Student: The target is the zinc-finger of transposase IS204/IS1001/IS1096/IS1165 from Paracoccaceae.

Target sequence: MPYTKVILGPRYQVRLEDMAATDCVFARCLACDRTWRIATHRLHDRYPAYERLLDITREMKCPCGAVGEQFVWHVLRASISVR

Starting nanobody, numbered sequentially: QVQLQESGGGLVQAGGSLRLSCAASAASSDIVIMGWYRQAPGKERAAAAAAIDDGRTLAADSVKGRFTISRDNAKNTVYLQMNSLKPEDTAVYYCAAFVLRNGLRLYWGQGTQVTVSS

Here is the predicted structure of the unmutated complex.
């Protein structure tokens, strides 16, 4: 597969700077199963590179009312070598 | 439900060219990534190339410079131009797509045979 799906839970200490430029980033609400794309440049515009994804999820809200810990990150990451 | 329809496979002599096409049945901008995989006899399915909806592309080292992927977002169609074909390129070529629609899901085509004779 040229891309694989990676799921990052809120307990992982992954930082914004750990995302690759080729990543496609999504949030999933565990309460209602909504999944939506997040433009990575908007994250970099709002948060410093060292910001943990855990801390970013604390500011997220779903239209269903879910907040914070009810979100996980889905990342499509390249599985082929890029030089 | 998304269906992928591949076309353009066939028999070609070494050094020749083929162009594969894959059309997605869903008329939507929700198709995030379209890509091509190939499976040679007795081998595992391997990544060949991918096109992202923002215009970026990736290709495996084994095909760089010979294969070119392109994408028409309006038609939900991806193309694989295969040049300078070698017998080692003989495989079933599969189209695949990551689609954001009621979740993020991966869909596969049926595959198309490419045979490169020496």
């Amino acid at each position: 597969m040229p891309y694989t799906k990676v799921i990052l839970g809120p307990r992982y200490q992954v930082r914004l700077e750990d995302m690759a430029a080729t990543d496609c980033v999504f949030a999933r609400c565990l309460a209602c199963d909504r999944t939506w794309r997040i433009a990575t440049h908007r994250l970099h515009d709002r948060y410093p590179a060292y910001e943990r994804l855990l801390d970013i999820t604390r500011e997220m809200k779903c239209p269903c009312g879910a907040v914070g810990e009810q979100f996980v990150w889905h990342v499509l990451r390249a599985s082929i070598s890029v030089r | 439900q998304v269906q992928l329809q591949e076309s353009g496979g066939g028999l070609v002599q070494a050094g020749g060219s083929l162009r594969l096409s894959c059309a997605a049945s869903a008329a939507s901008s929700d198709i995030v990534i379209m890509g091509w995989y190939r499976q040679a006899p007795g081998k595992e399915r391997a990544a060949a190339a991918a096109a992202i909806d923002d215009g970026r592309t990736l290709a495996a080292d084994s095909v760089k410079g010979r294969f070119t992927i392109s994408r028409d977002n309006a038609k939900n169609t991806v193309y694989l131009q295969m040049n300078s074909l070698k017998p080692e390129d003989t495989a079933v070529y599969y189209c695949a797509a990551f689609v954001l629609r009621n979740g993020l899901r991966l869909y596969w085509g049926q595959g198309t045979q490419v045979t490169v004779s020496s």

Tutor: All structures and binding outcomes here are computed predictions, not measurements.

Student: The first mutant has Ala50Ser and Leu104Thr. In CDR2, Ala50 touches target Pro2 and Tyr3. In CDR3, Leu104 touches target Lys5, Phe26 and Leu76, with a backbone hydrogen bond to Lys5. Which direction does affinity move?

Tutor: Sharply downward, the predictions say, with no reliable bound arrangement. Both swaps put hydroxyls into largely nonpolar contacts, a likely cost, though their effects can't be separated.

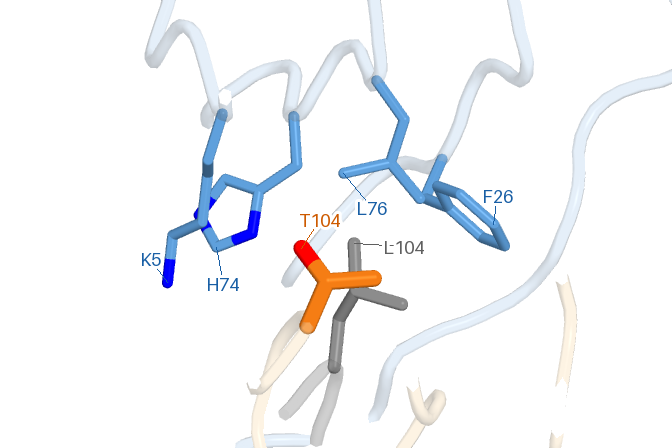
Leu104Thr, with the old side chain gray, the new one orange, and target Lys5, Phe26, His74 and Leu76 blue. Each close-up shows one of several predicted models, with close polar atoms joined by dashes; the description keeps to bonds found in a majority of the models.

Student: Ile33 in CDR1 lies against target Tyr3, Cys24 and Leu76. How does Ile33Val look for binding?

Tutor: Unremarkable, with predicted binding about unchanged. Valine keeps only the Tyr3 contact, so one less methyl group seems tolerable. The starting design stays.

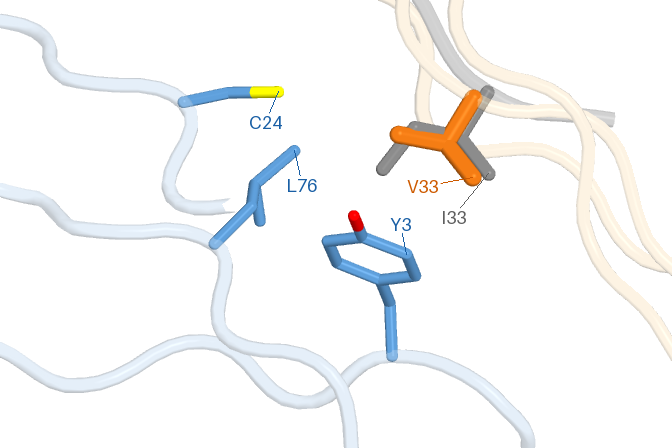
Ile33Val beside target Tyr3, Cys24 and Leu76.

Student: In CDR3, Leu104 meets target Lys5, Phe26 and Leu76, and Leu106 meets target Met1. Would Leu104Lys with Leu106Ile help or hurt?

Tutor: Hurt badly, by prediction, leaving no dependable complex. A positive charge beside target Lys5 and two hydrophobic residues is a plausible cause, but the isoleucine could contribute.

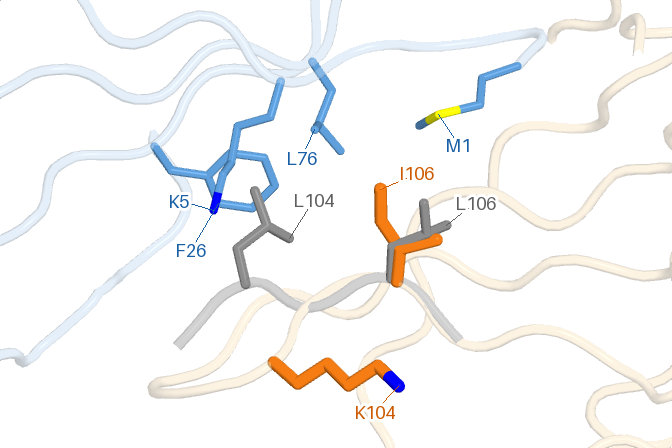
Leu104Lys and Leu106Ile overlaid on the earlier pose, with target Met1, Lys5, Phe26 and Leu76.

Student: Would Leu106Tyr alone, replacing that leucine against target Met1, hurt the binder's grip?

Tutor: No, it is predicted to improve it, and this becomes the best design so far. Tyr106 only grazes Met1, binder Trp108 loses its Met1 contact, and Leu104 loses its hydrogen bond to target Lys5. The contacts don't explain the gain.

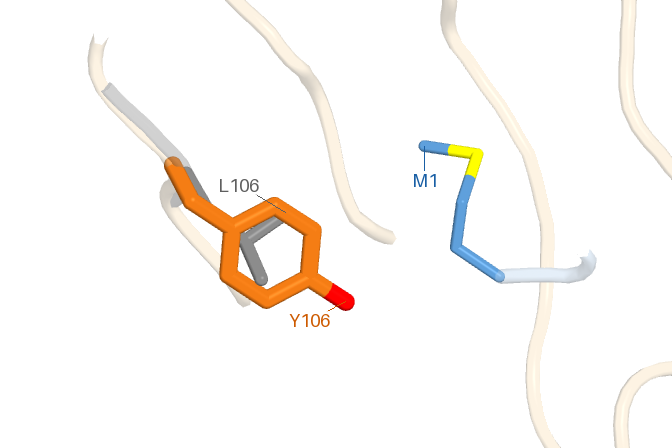
Leu106Tyr beside target Met1.

Student: With Tyr106 carried forward, Leu58 in CDR2 touches target Tyr3 and Ile80, while Leu104 still meets target Lys5, Phe26 and Leu76. How does Leu58Asn plus Leu104Phe compare with the best design so far?

Tutor: It is expected to underperform by a wide margin, and no convincing pose emerges. Asparagine may be too polar for its neighbours, phenylalanine too bulky, or both.

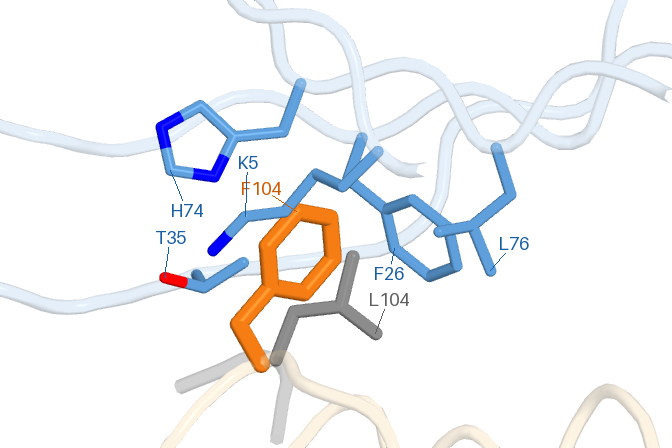
Leu104Phe overlaid on the earlier pose, with target Lys5, Phe26, Thr35, His74 and Leu76.

Student: Which direction does affinity move with just Leu58Phe, at that contact with target Tyr3 and Ile80?

Tutor: Steeply downward in the prediction. Phe58 keeps target Tyr3 but trades Ile80 for Thr22. Binder Ala47 and Ile52 gain contacts, yet Ile33 loses target Met1, and binder Arg56 comes near target Arg37. The ring may shift the interface enough to bring those positive charges together.

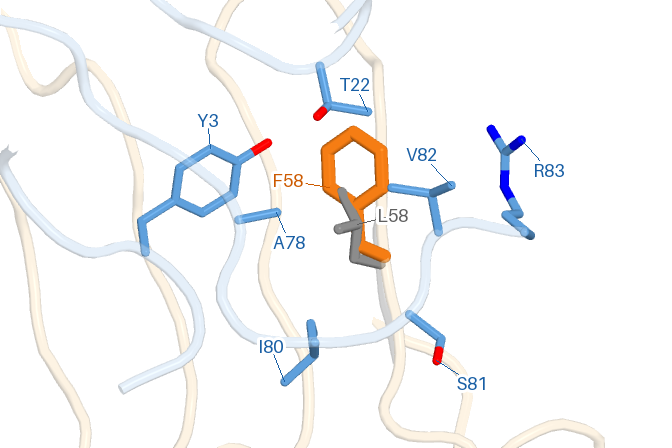
Leu58Phe among target residues including Tyr3, Thr22, Ile80 and Val82.

Student: Val32 in CDR1 nestles against target Cys24, Phe26 and Leu76. How does Val32Phe look?

Tutor: Very poor: computed binding deteriorates greatly, and the binder can't be placed with confidence. Those strand residues probably leave room for a small branched side chain but not a ring.

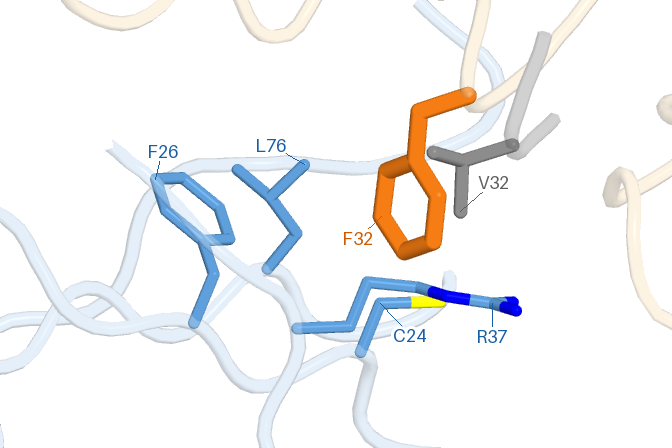
Val32Phe with target Cys24, Phe26, Arg37 and Leu76.

Student: Back to the binder's Leu58, against target Tyr3 and Ile80. Would Leu58Met help or hurt?

Tutor: Hurt, according to the prediction, though less than phenylalanine. Methionine keeps both partners and adds target Thr22 and Val82. However, binder Val32 loses target Leu76, binder Ala96 loses target Met1, and binder Arg56 again approaches target Arg37. Extra local contact seems to cost fit elsewhere.

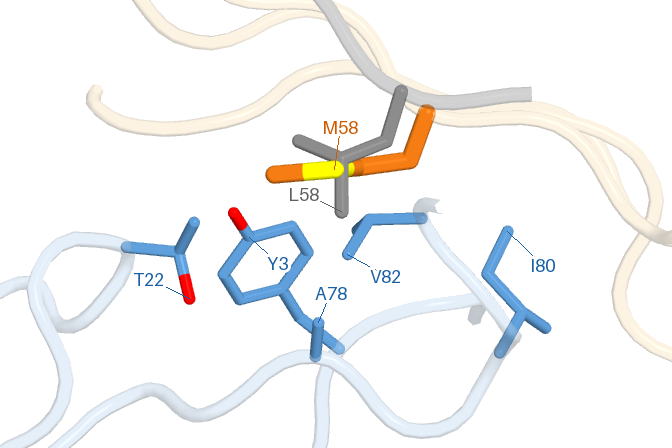
Leu58Met with target Tyr3, Thr22, Ala78, Ile80 and Val82.

Student: In CDR2, Asp53 forms a salt bridge with target Arg37, and Arg56 hydrogen-bonds to the backbone of target Ala21. Would a mutant with Asp53Tyr and Arg56Lys hurt the grip?

Tutor: Yes, it is expected to weaken binding. Tyr53 rests against target Arg37, and Lys56 against target Ala21 and Thr22, so both polar links are gone. Among other shifts, binder Asp30 picks up a salt bridge to Arg37, apparently without making up the loss. Either swap could be responsible.

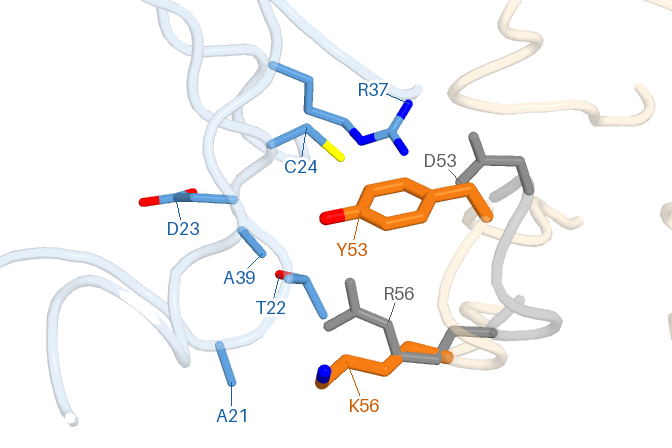
Asp53Tyr and Arg56Lys near target residues including Ala21, Thr22 and Arg37.

Student: Evaluate Val32Leu against the best design so far, where the valine touches target Cys24, Phe26 and Leu76.

Tutor: It is predicted to fall far short, with no trustworthy pose. Leucine is hydrophobic too, so together with the phenylalanine result this suggests a tight limit on size or shape.

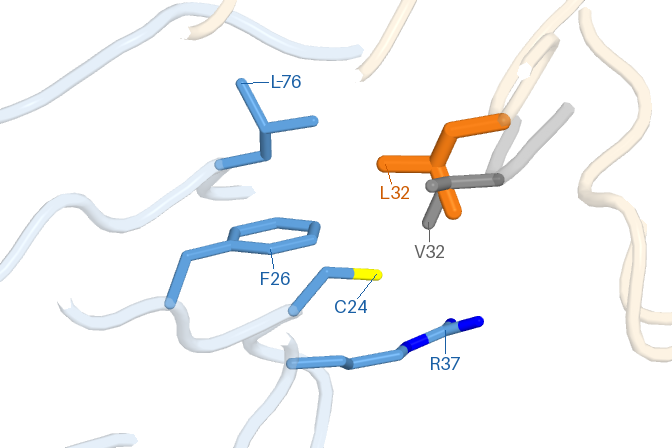
Val32Leu with target Cys24, Phe26, Arg37 and Leu76.

Student: Phe98 in CDR3 contacts target Met1, Tyr3, Thr4 and Leu76. Which way does affinity move with Phe98Tyr?

Tutor: Nowhere much; predicted affinity stays put. Tyrosine keeps those contacts and adds a hydrogen bond to the backbone of target Tyr3, which may only repay the cost of taking its hydroxyl out of water. Phe98 stays.

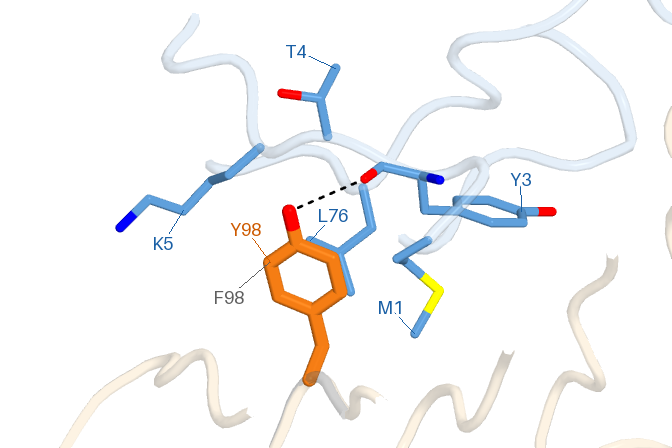
Phe98Tyr with target Met1, Tyr3, Thr4, Lys5 and Leu76.

Student: How do Val32Asn and Ala97Pro look together? The valine sits on target Cys24, Phe26 and Leu76, while Ala97 in CDR3 just brushes target Met1.

Tutor: Poor, with a large drop in modelled binding and no reliable complex. Asparagine brings an amide to a hydrophobic patch, and proline may distort the base of CDR3. This mutant can't distinguish those explanations.

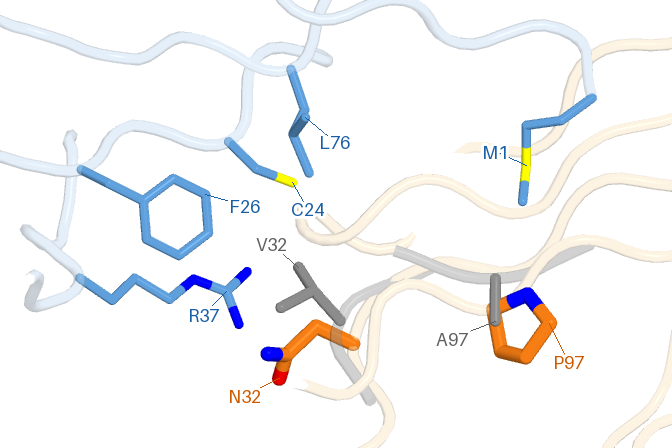
Val32Asn and Ala97Pro overlaid on the earlier pose, with target Met1, Cys24, Phe26, Arg37 and Leu76.

Student: Would Ala50Lys help or hurt, given that the alanine lies against target Pro2 and Tyr3?

Tutor: Hurt severely, the prediction says. The binder adopts a different pose, with Lys50 hydrogen-bonding to the backbone of target Leu30 and forming a salt bridge with target Asp33. A long, charged side chain probably can't fit the original site, so these new bonds likely reflect displacement.

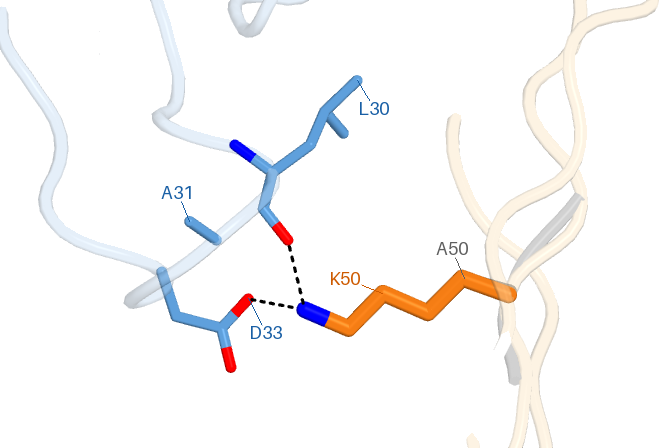
Ala50Lys with target Leu30, Ala31 and Asp33, the earlier binder overlaid on the mutant's pose.

Student: Ile52 in CDR2 touches target Tyr3, and the binder's Leu104 touches target Lys5, Phe26 and Leu76. Would Ile52Leu with Leu104Phe hurt the grip?

Tutor: Yes, predicted binding is much weaker, and the binder's placement is uncertain. Both mutants containing Phe104 fare badly, which suggests crowding there, but each carries a second swap.

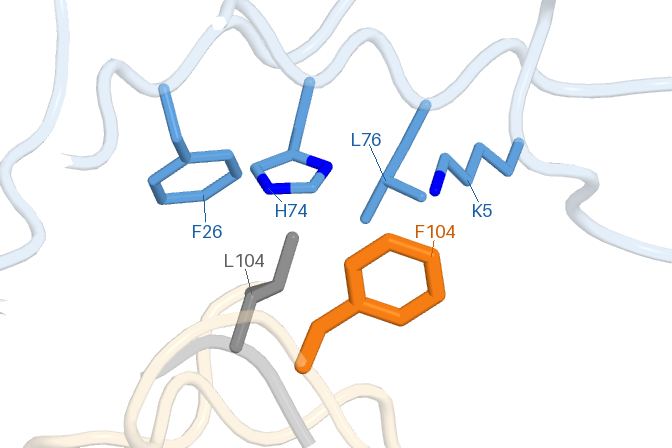
Leu104Phe with target Lys5, Phe26, His74 and Leu76.

Student: In the best design so far, Ile33 reaches target Met1, Tyr3, Cys24 and Leu76. How does Ile33Tyr compare?

Tutor: It is expected to underperform heavily, with no credible docking. Since valine is tolerated, this position probably accepts compact aliphatic residues but lacks space for a phenol ring.

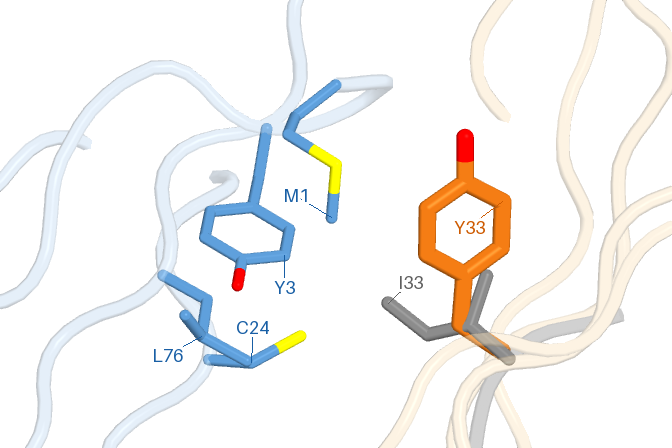
Ile33Tyr with target Met1, Tyr3, Cys24 and Leu76.

Student: The binder's Ile52 touches target Tyr3, and its Arg56 bonds to the backbone of target Ala21. Which direction does affinity move with Ile52Val and Arg56Tyr?

Tutor: Upward, by prediction, and both swaps join Tyr106 in the best design so far. Val52 keeps target Tyr3, while Tyr56 lies against target Thr22. Removing a positive charge near target Arg37 may help, as may the smaller valine, but neither swap is tested alone.

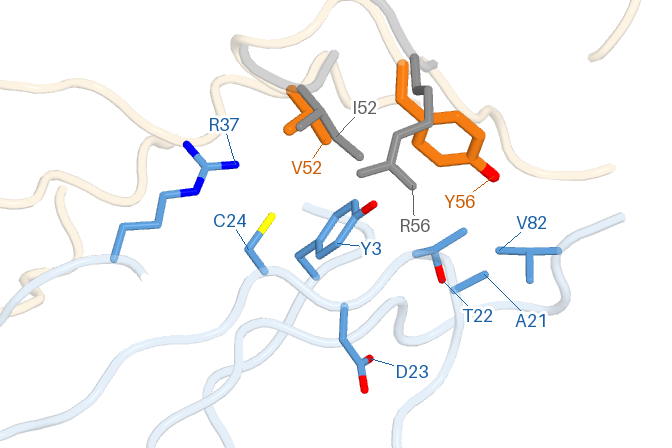
Ile52Val and Arg56Tyr among target residues including Tyr3, Ala21, Thr22 and Arg37.

Student: On that design, how do Ile33Tyr and Gly35Val look? In CDR1, Ile33 still meets target Met1, Tyr3, Cys24 and Leu76, and Gly35 scarcely reaches Met1.

Tutor: Poor; computed binding falls a long way, without a dependable pose. Tyr33 alone does similar damage in the earlier design, so it may suffice here. The valine's own effect remains unknown.

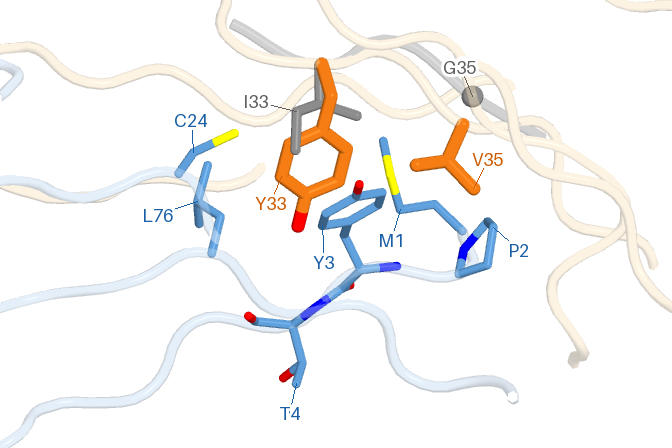
Ile33Tyr and Gly35Val overlaid on the earlier pose, with target residues including Met1, Tyr3, Cys24 and Leu76.

Student: Would Ala97Pro by itself help or hurt? The alanine makes only glancing contact with target Met1.

Tutor: Hurt greatly, in the prediction, and no reliable complex appears. Proline restricts the backbone and removes its amide hydrogen, so it probably disturbs the strand leading into CDR3. It could also account for the earlier result with Val32Asn, leaving that swap's effect unresolved.

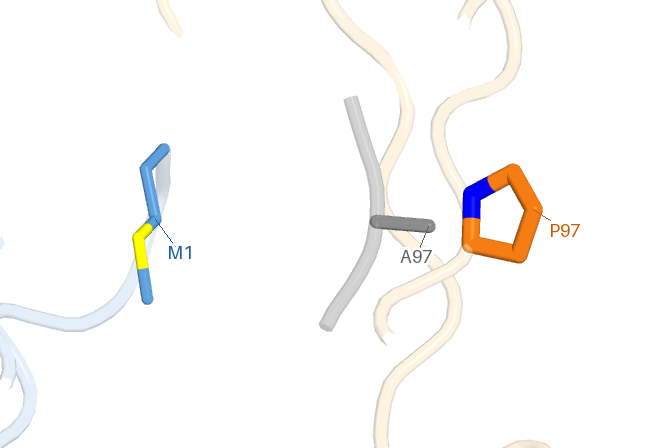
Ala97Pro beside target Met1.

Student: Which design comes out best overall?

Tutor: The one with Ile52Val, Arg56Tyr and Leu106Tyr. It is predicted to bind far better than the start, with a confidently modelled interface.

Its sequence: QVQLQESGGGLVQAGGSLRLSCAASAASSDIVIMGWYRQAPGKERAAAAAAVDDGYTLAADSVKGRFTISRDNAKNTVYLQMNSLKPEDTAVYYCAAFVLRNGLRYYWGQGTQVTVSS

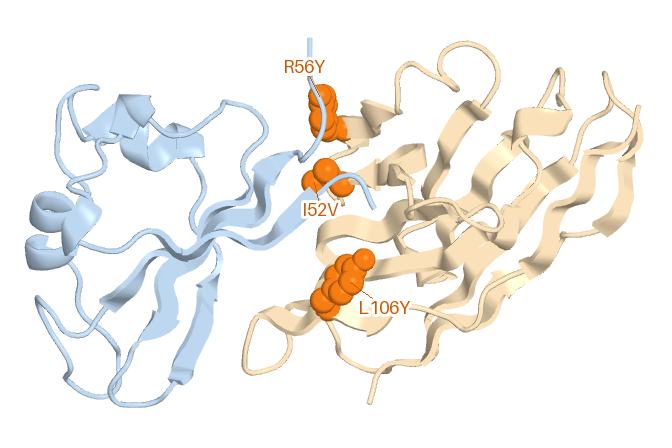
The whole final complex, with the target pale blue, the binder pale orange, and side chains that differ from the start as orange spheres.

Student: So what does this target want from a binder?

Tutor: The predictions favor a closely fitted, mostly hydrophobic surface over the target's N-terminal residues and its strand residues Cys24, Phe26 and Leu76. In CDR1, that means valine at 32 and isoleucine or valine at 33. In CDR3, it means phenylalanine or tyrosine at 98 and leucine at 104, although 104 is only ever changed alongside another position. Binder Leu100 also covers target Phe26 and Thr35 but is untested, and tyrosine is favored at 106 for reasons the contacts don't reveal.

In CDR2, they favor a small alanine at 50 against target Pro2 and Tyr3, leucine at 58 against target Tyr3 and Ile80, and the pairing of Val52 with Tyr56. Binder Asp53 seems worth keeping for its salt bridge to target Arg37.

They argue against larger side chains at binder positions 32, 33 and 58, lysine at 50, proline at 97 and, more tentatively, positive charge near target Arg37. Preserving the fit appears to matter more than adding contacts.